The binder covers a surface of helices, loops and neighboring strands, where nonpolar side chains and glycines lie among polar and charged groups. This surface belongs to a bacterial protein containing the N-terminal domain of a PadR transcription regulator.

Target sequence: MMADDHLEKELPLTETHFLVMLTMVQPNHGYNVMQEVEAMTQGRIVFGPGTLYGAINNLSKKGWIEMVEQDSFNRRKIYQTTPIGRKLLDLELDRMSRLIAASQNYLEKGE

The starting design is a 66-residue minibinder: SRAFRRFYRAMNRAFRESRRLLRRLGGTQEQDEAVFNFFDFATDAAGERDERLEAERRARGEPPDD

Predicted starting complex, target first:
Amino acid sequence: MMADDHLEKELPLTETHFLVMLTMVQPNHGYNVMQEVEAMTQGRIVFGPGTLYGAINNLSKKGWIEMVEQDSFNRRKIYQTTPIGRKLLDLELDRMSRLIAASQNYLEKGE
Amino acid sequence: SRAFRRFYRAMNRAFRESRRLLRRLGGTQEQDEAVFNFFDFATDAAGERDERLEAERRARGEPPDD
């Protein structure tokens, strides 16, 4: 078995970490991450540069995302969720799916 | 550090207000990205400097600047 079985200890992910990692499954940069999260949440969540800096720094240090390109000329940094980060996304989605299923039993009583 | 956390929170606030006002003036997506990039450059540079200063403190055996 793989060491990734221990990754469940990292759950739950914060909403910020989940959304940043999700939008970086394909190579992406901060402005576009902000745009995608804003659209996905119909304006409820707009990440500012400070919030994105903190999240990206934390996730990079954990090895859950990595920089895959930096254009030295315009200084734009491109990140991508690593294989470990992708496994964490899958585990978090499974955790949330189980909670959704369980809640339906409580909320749809008598169906 | 504490100083950097205050800085990035200030950048978030300034970004949100600047973005809101630019949209009232009919700003385009390209202008919106320019505003983001302005604050992003400042935050990124300050954060890189903060990380270097904290690393130097650790190398000297000093406590973090919290």

Two binder helices, helix 1 and helix 2, face the target. Each round edits the incumbent, the best binder so far. All structures and binding effects here are computed rather than measured, and may be mistaken.

Problem. What does E33→I, in helix 2, do to the starting design?

Solution. Predicted affinity is lower. The glutamate rests against target Y31 and forms a salt bridge with target R76. Isoleucine cannot pair with that charge, a likely cause of the loss, although the variant's placement is too uncertain to confirm it. E33 stays.

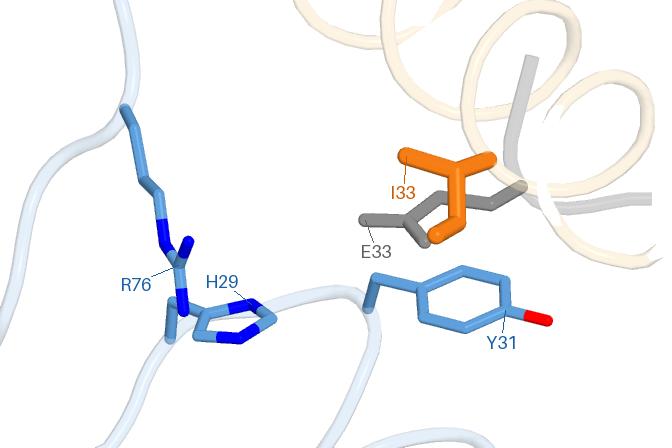
E33→I near target H29, Y31 and R76, with the old side chain gray, the new one orange and target residues blue. Dashes in these pictures mark polar contacts in a single prediction; the description keeps to bonds found in a majority of the models.

Problem. How does D40→F, in helix 2, fare?

Solution. It brings a predicted gain. The aspartate only grazes target P49, whereas phenylalanine settles against target P49, L52, Y53 and I56. Binder D44 also gains contact with target Y53. Covering this nonpolar patch seems to outweigh the contacts lost between binder F15 and target G48 and between binder R23 and target E38. F40 is carried forward.

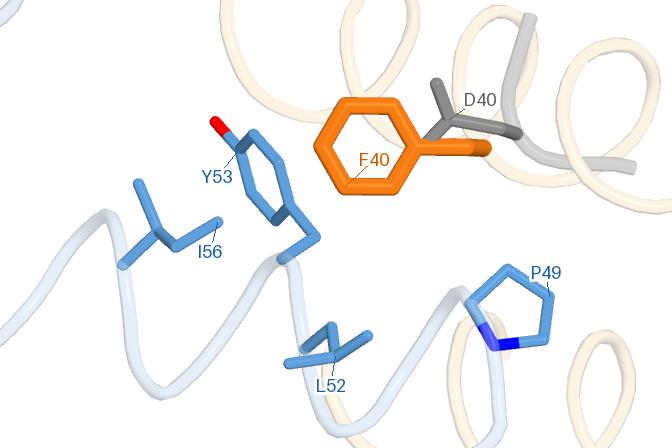
D40→F with target P49, L52, Y53 and I56.

Problem. What follows from F15→L + D32→T + F41→Y, spread over both helices?

Solution. Predicted binding is far weaker. In the incumbent, F15 lies against target M34 and P49, D32 hydrogen-bonds to target Y31, and F41 touches target R75. The variant has no reliable bound arrangement, so contacts cannot show which edit does the damage. None is kept.

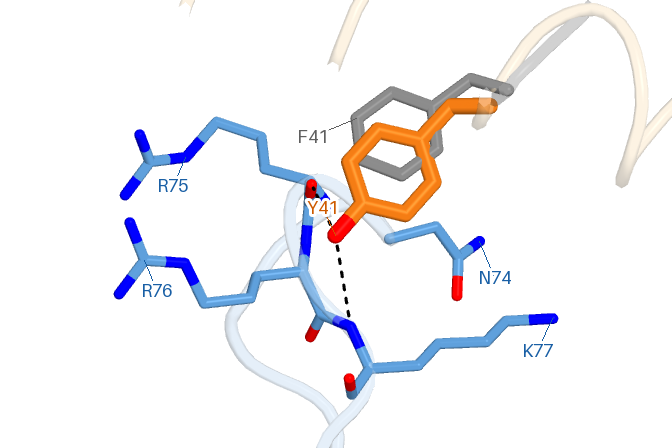
F41→Y with target N74, R75, R76 and K77.

Problem. What happens with Y8→R + M11→R + N37→F, the arginines in helix 1 and the phenylalanine in helix 2?

Solution. The round gives a large predicted loss. Binder Y8 had covered target G50 and T51, while M11 and N37 only brushed target P49 and Y31, respectively. Long cationic side chains may be hard to accommodate here, but the edits are not separated and the modelled complex is uncertain. The incumbent stands.

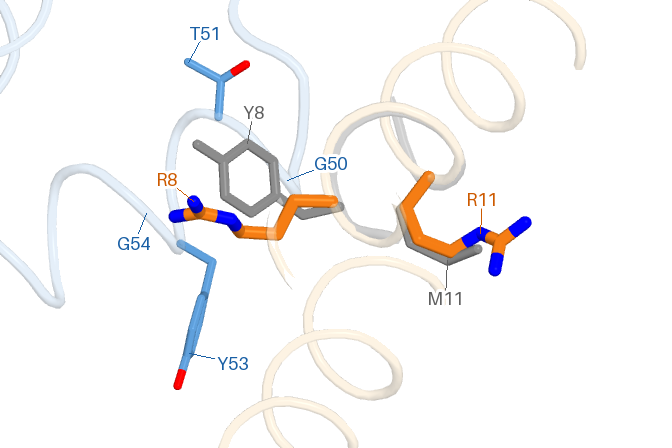
Y8→R + M11→R with target G50, T51, Y53 and G54.

Problem. How does Y8→Q alone compare with the incumbent?

Solution. It is predicted to boost binding greatly. Glutamine gives up the tyrosine's contact with target T51, stays against target G50 and adds a hydrogen bond to that glycine's backbone. Glycine leaves its backbone exposed, so a slimmer neighbor may fit better than a ring. This round alone cannot separate the fit from the hydrogen bond. Q8 joins the incumbent.

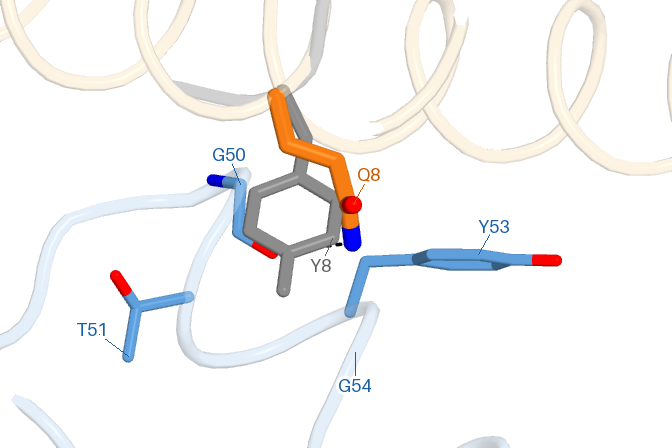
Y8→Q with target G50, T51, Y53 and G54.

Problem. What is the effect of F36→Q, in helix 2?

Solution. The edit is expected to reduce affinity. Phenylalanine spans target G30, Y31, M34, P49 and L52. Glutamine keeps only M34 from that set and hydrogen-bonds to target Q35 and E38, while binder D32 loses its hydrogen bond to target Y31. The new polar contacts apparently cannot repay the loss of broad nonpolar packing. F36 remains.

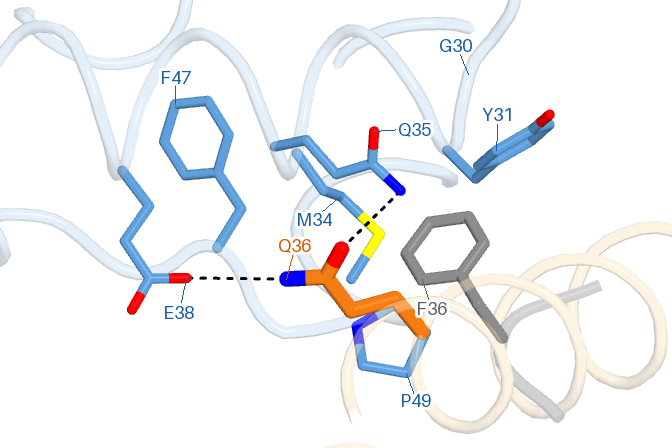
F36→Q with target Y31, M34, Q35, E38 and P49.

Problem. What does M11→Y, in helix 1, bring?

Solution. Predicted affinity is much lower. Methionine makes only glancing contact with target P49 and G50, and tyrosine merely skims P49, so the contacts do not explain the result. A rigid ring might fit poorly where a flexible chain can adapt. M11 is retained.

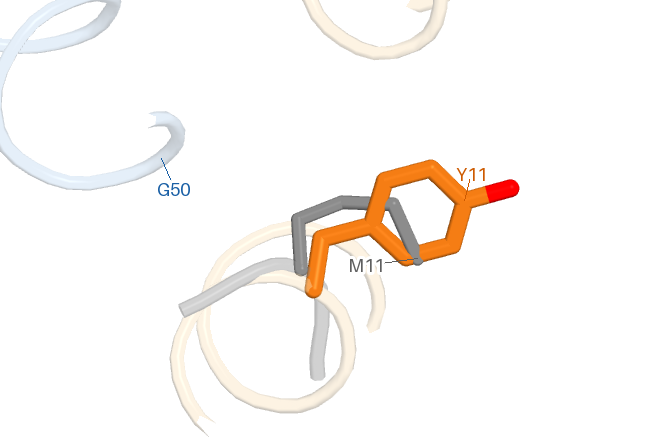
M11→Y beside target G50.

Problem. How does the design respond to N12→F, also in helix 1?

Solution. There is a large predicted loss, and the binder can no longer be placed with confidence. Asparagine nestles against target G48 and G50 and hydrogen-bonds to the backbone of target G50 and T51, as well as to the T51 side chain. A phenyl ring cannot make these bonds and is probably too bulky for so close an approach. The edit is dropped.

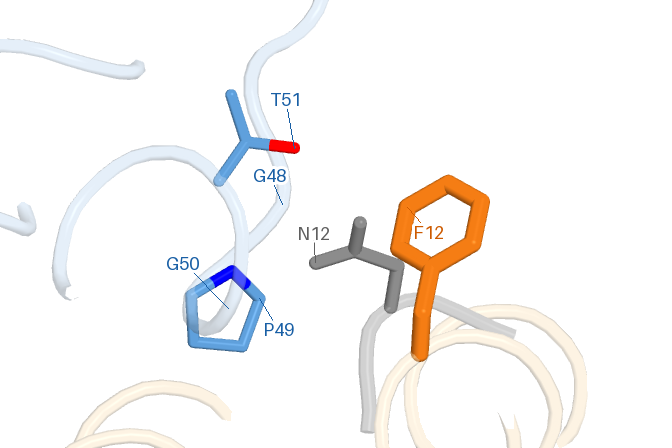
N12→F with target G48, P49, G50 and T51.

Problem. Where does N37→E, in helix 2, leave the design?

Solution. Predicted binding is about the same. Asparagine scarcely reaches target Y31, while glutamate lies against target R76 and forms a salt bridge with it. Meanwhile binder Q29 loses contact with target Y31, and binder F41 with target R75. These changes may cancel, or the bridge may be worth little in competition with water. The incumbent keeps N37.

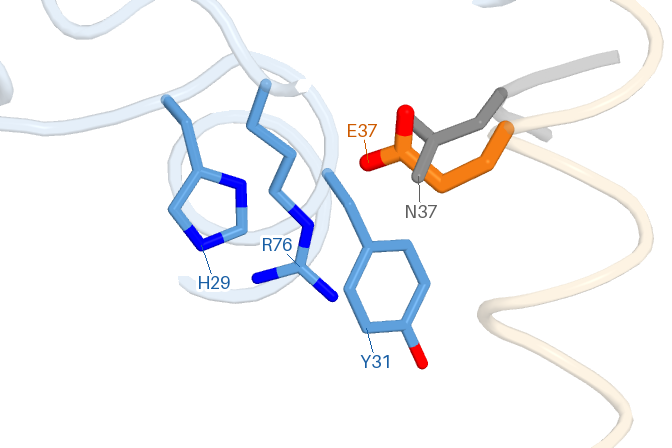
N37→E with target H29, Y31 and R76.

Problem. What comes of F4→Y + Q29→R + F36→W, the first in helix 1 and the others in helix 2?

Solution. The combination is predicted to diminish binding sharply. Binder position 4 still touches target Y53, position 29 still touches target Y31, and tryptophan keeps the partners of F36 while adding target G48. Binder R16 even gains a hydrogen bond to the backbone of target V46. The contacts offer no explanation; crowding by tryptophan is possible, but no edit is isolated. All are discarded.

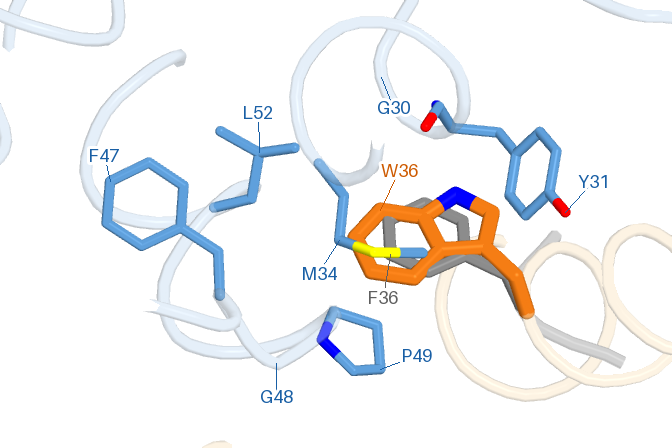
F36→W with target G30, Y31, M34, G48, P49 and L52.

Problem. What does D44→E do in helix 2?

Solution. Predicted affinity is higher. Both acids lie against target Y53 and form a salt bridge with target K77. Since the partners are unchanged, the extra methylene may simply let the carboxylate reach the lysine with less strain. E44 is carried forward.

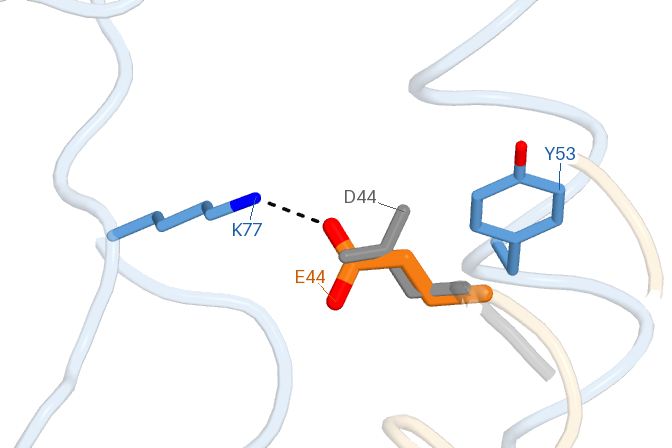
D44→E with target Y53 and K77.

Problem. How does Q8→A, in helix 1, fare?

Solution. Predicted affinity is essentially unchanged. Alanine still touches target G50 but lacks glutamine's hydrogen bond to its backbone. This suggests that the earlier gain at binder position 8 comes mainly from removing the tyrosine, with the hydrogen bond adding little. Q8 stays.

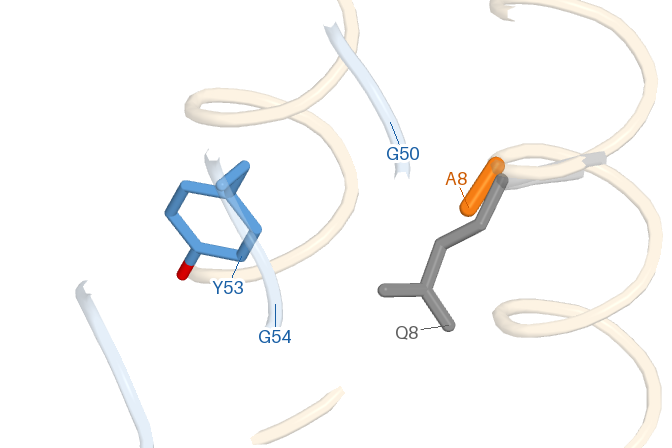
Q8→A with target G50, Y53 and G54.

Problem. What results from Q29→V + E33→D + F36→N, all in helix 2?

Solution. Predicted binding is much weaker. Each original residue touches target Y31, and none of the replacements does. V29 finds no steady partner, D33 trades the salt bridge with target R76 for contact with target Q35, and N36 retains only target M34. Binder D32 also lets go of Y31. Uncovering this region probably explains the loss, though the blame cannot be divided among the edits. The incumbent holds.

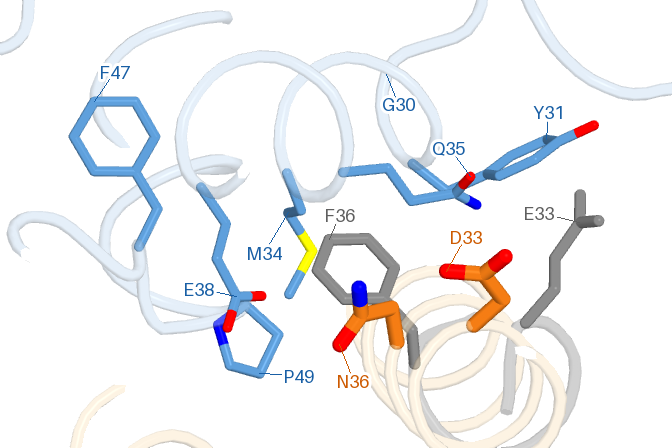
F36→N + E33→D with target Y31, M34, Q35 and P49.

Problem. What results from N12→D + F39→L + F41→D, across both helices?

Solution. Together they are expected to enhance affinity. D12 preserves the asparagine's hydrogen bonds to target G50 and T51 and adds packing against T51. Those residues lie near the start of a target helix, where backbone NH groups often welcome a negative charge. L39 keeps the contact with target P49, and position 41 exchanges a faint contact with target R75 for one with target K77, a basic neighborhood that may suit an acid. No single edit can be credited, and all three enter the incumbent.

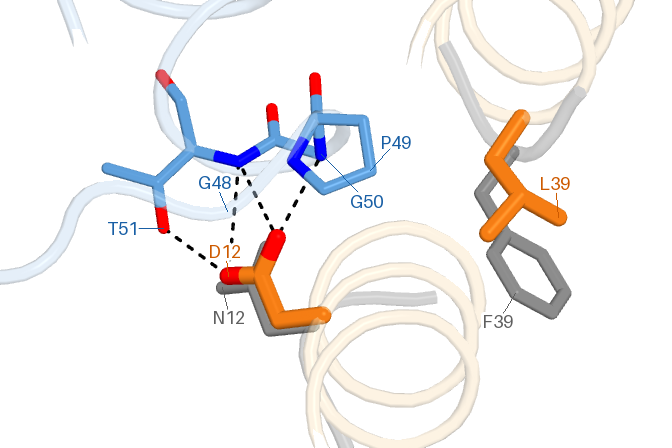
N12→D + F39→L with target G48, P49, G50 and T51.

Problem. How does D12→H + L39→V + E51→T, again across both helices, compare?

Solution. It produces a large predicted loss. Histidine has no lasting target contact, so the aspartate's hydrogen bonds to target G50 and T51 vanish, and binder Q8 leaves G50 too. At binder position 51, threonine forfeits the glutamate's hydrogen bond to target N57 and salt bridge with target K61. V39 still touches target P49. The missing polar contacts are a plausible cause, although their shares are unknown. No edit is kept.

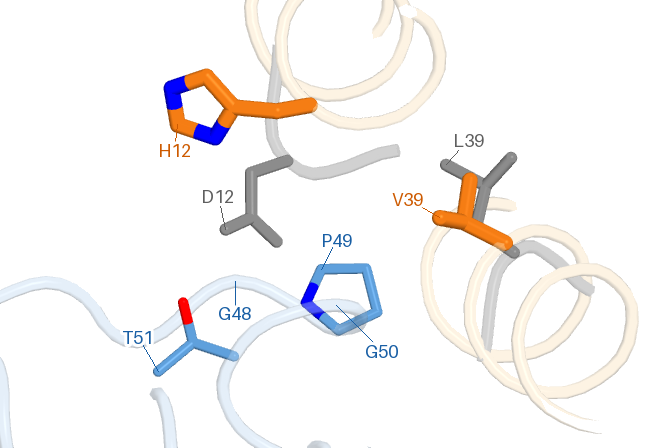
D12→H + L39→V with target G48, P49, G50 and T51.

Problem. What is the effect of F15→Y, in helix 1?

Solution. Predicted binding holds about level. Either ring rests on target M34 and P49, and the hydroxyl finds no hydrogen-bond partner on the target. Binder R19 gains contact with target V46 and binder R23 pairs with target E38, without evident benefit. F15 remains.

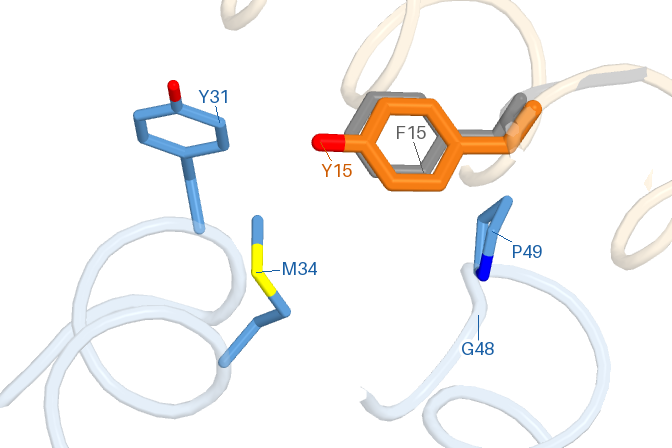
F15→Y with target Y31, M34, G48 and P49.

Problem. And what of F15→M?

Solution. Again, predicted affinity hardly moves. Methionine covers target M34 and P49 as phenylalanine does, while a few contacts elsewhere come and go. The position seems to accept a sizeable nonpolar side chain with or without a ring. The incumbent is unchanged.

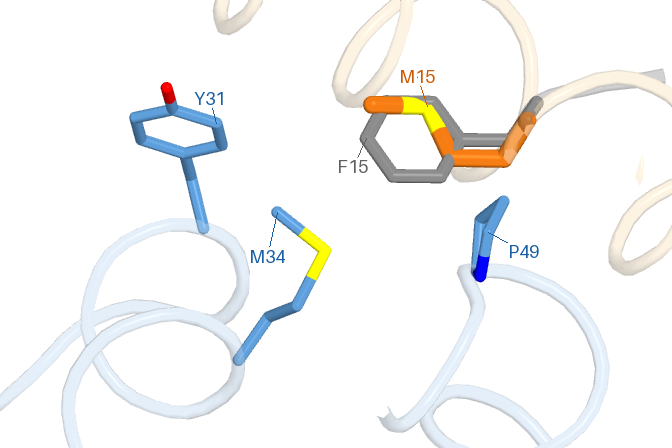
F15→M with target Y31, M34 and P49.

Problem. What happens with F40→Y + T43→M + E44→D, along helix 2?

Solution. Predicted affinity is lower. Y40 keeps target Y53 and I56, adds target P49 and hydrogen-bonds to target Y79. M43 touches target G50 and Y53 as threonine does, and D44 retains target Y53 and K77. The contacts reveal no clear defect. Reversing the favorable D44→E edit probably contributes, which leaves the other edits' effects unresolved. The variant is set aside.

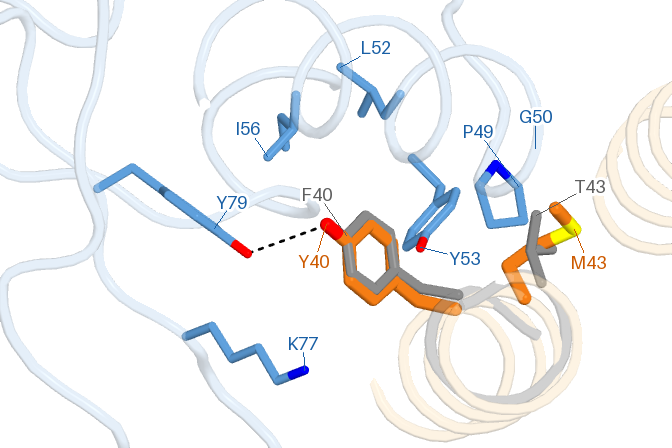
F40→Y + T43→M with target P49, G50, Y53, I56 and Y79.

Problem. How does the design respond to F36→D, in helix 2?

Solution. The edit is predicted to diminish binding greatly. Of the ring's partners, target G30, Y31, M34, G48, P49 and L52, aspartate keeps only M34, and its charge sits close to the like charge of target E38. Binder Q29 and D32 also lose interactions with target Y31. Repulsion added to lost packing could explain why the penalty is larger than with neutral glutamine. F36 stays.

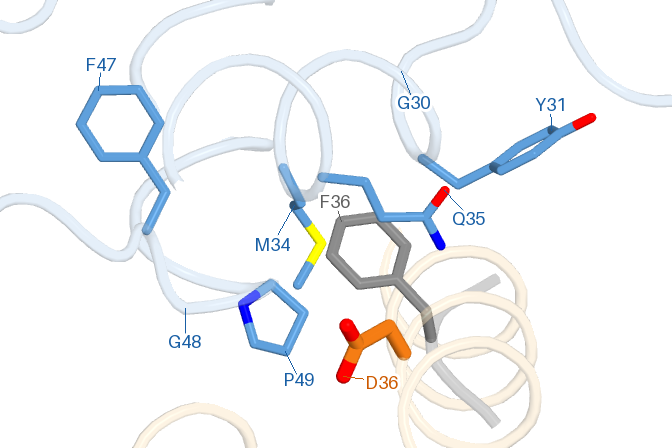
F36→D with target G30, Y31, M34, G48 and P49.

The best design overall is the incumbent from round 14: SRAFRRFQRAMDRAFRESRRLLRRLGGTQEQDEAVFNFLFDATEAAGERDERLEAERRARGEPPDD

It carries Y8→Q + N12→D + F39→L + D40→F + F41→D + D44→E. Its predicted binding is far stronger than that of the start, and its interface is modelled with confidence.

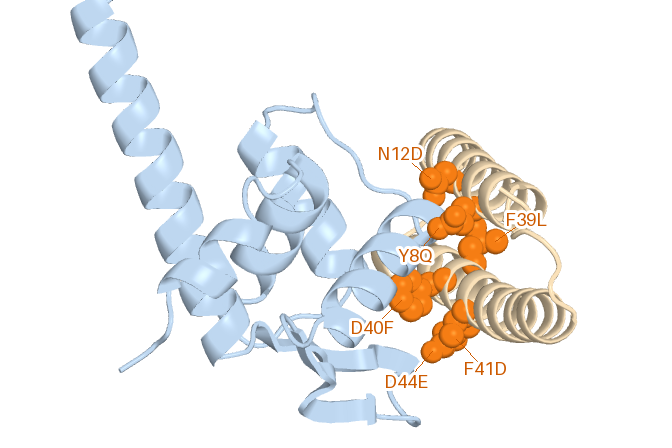
The whole final complex, with the target pale blue, the binder pale orange and side chains that differ from the start as orange spheres.

The predictions favor a binder with a nonpolar center on helix 2: phenylalanine at position 36 over target Y31, M34, P49 and L52, and another at position 40 against target Y53 and I56. On helix 1 they favor a compact hydrogen-bonding residue, aspartate or asparagine, at position 12 facing target G50 and T51, with glutamine or alanine at position 8. Position 15 is more permissive, accepting phenylalanine, tyrosine or methionine.

Around this center, the favored design sets acids against the target's basic residues: binder E33 with R76, E44 with K77 and E51 with K61, although the last is never tested alone. The predictions argue against bulky rings at binder positions 8, 11 and 12, small polar or acidic replacements for the rings at 36 and 40, and removal of the charge at 33. Extra contacts alone do not ensure a predicted gain, least of all when they come at the cost of the central packing.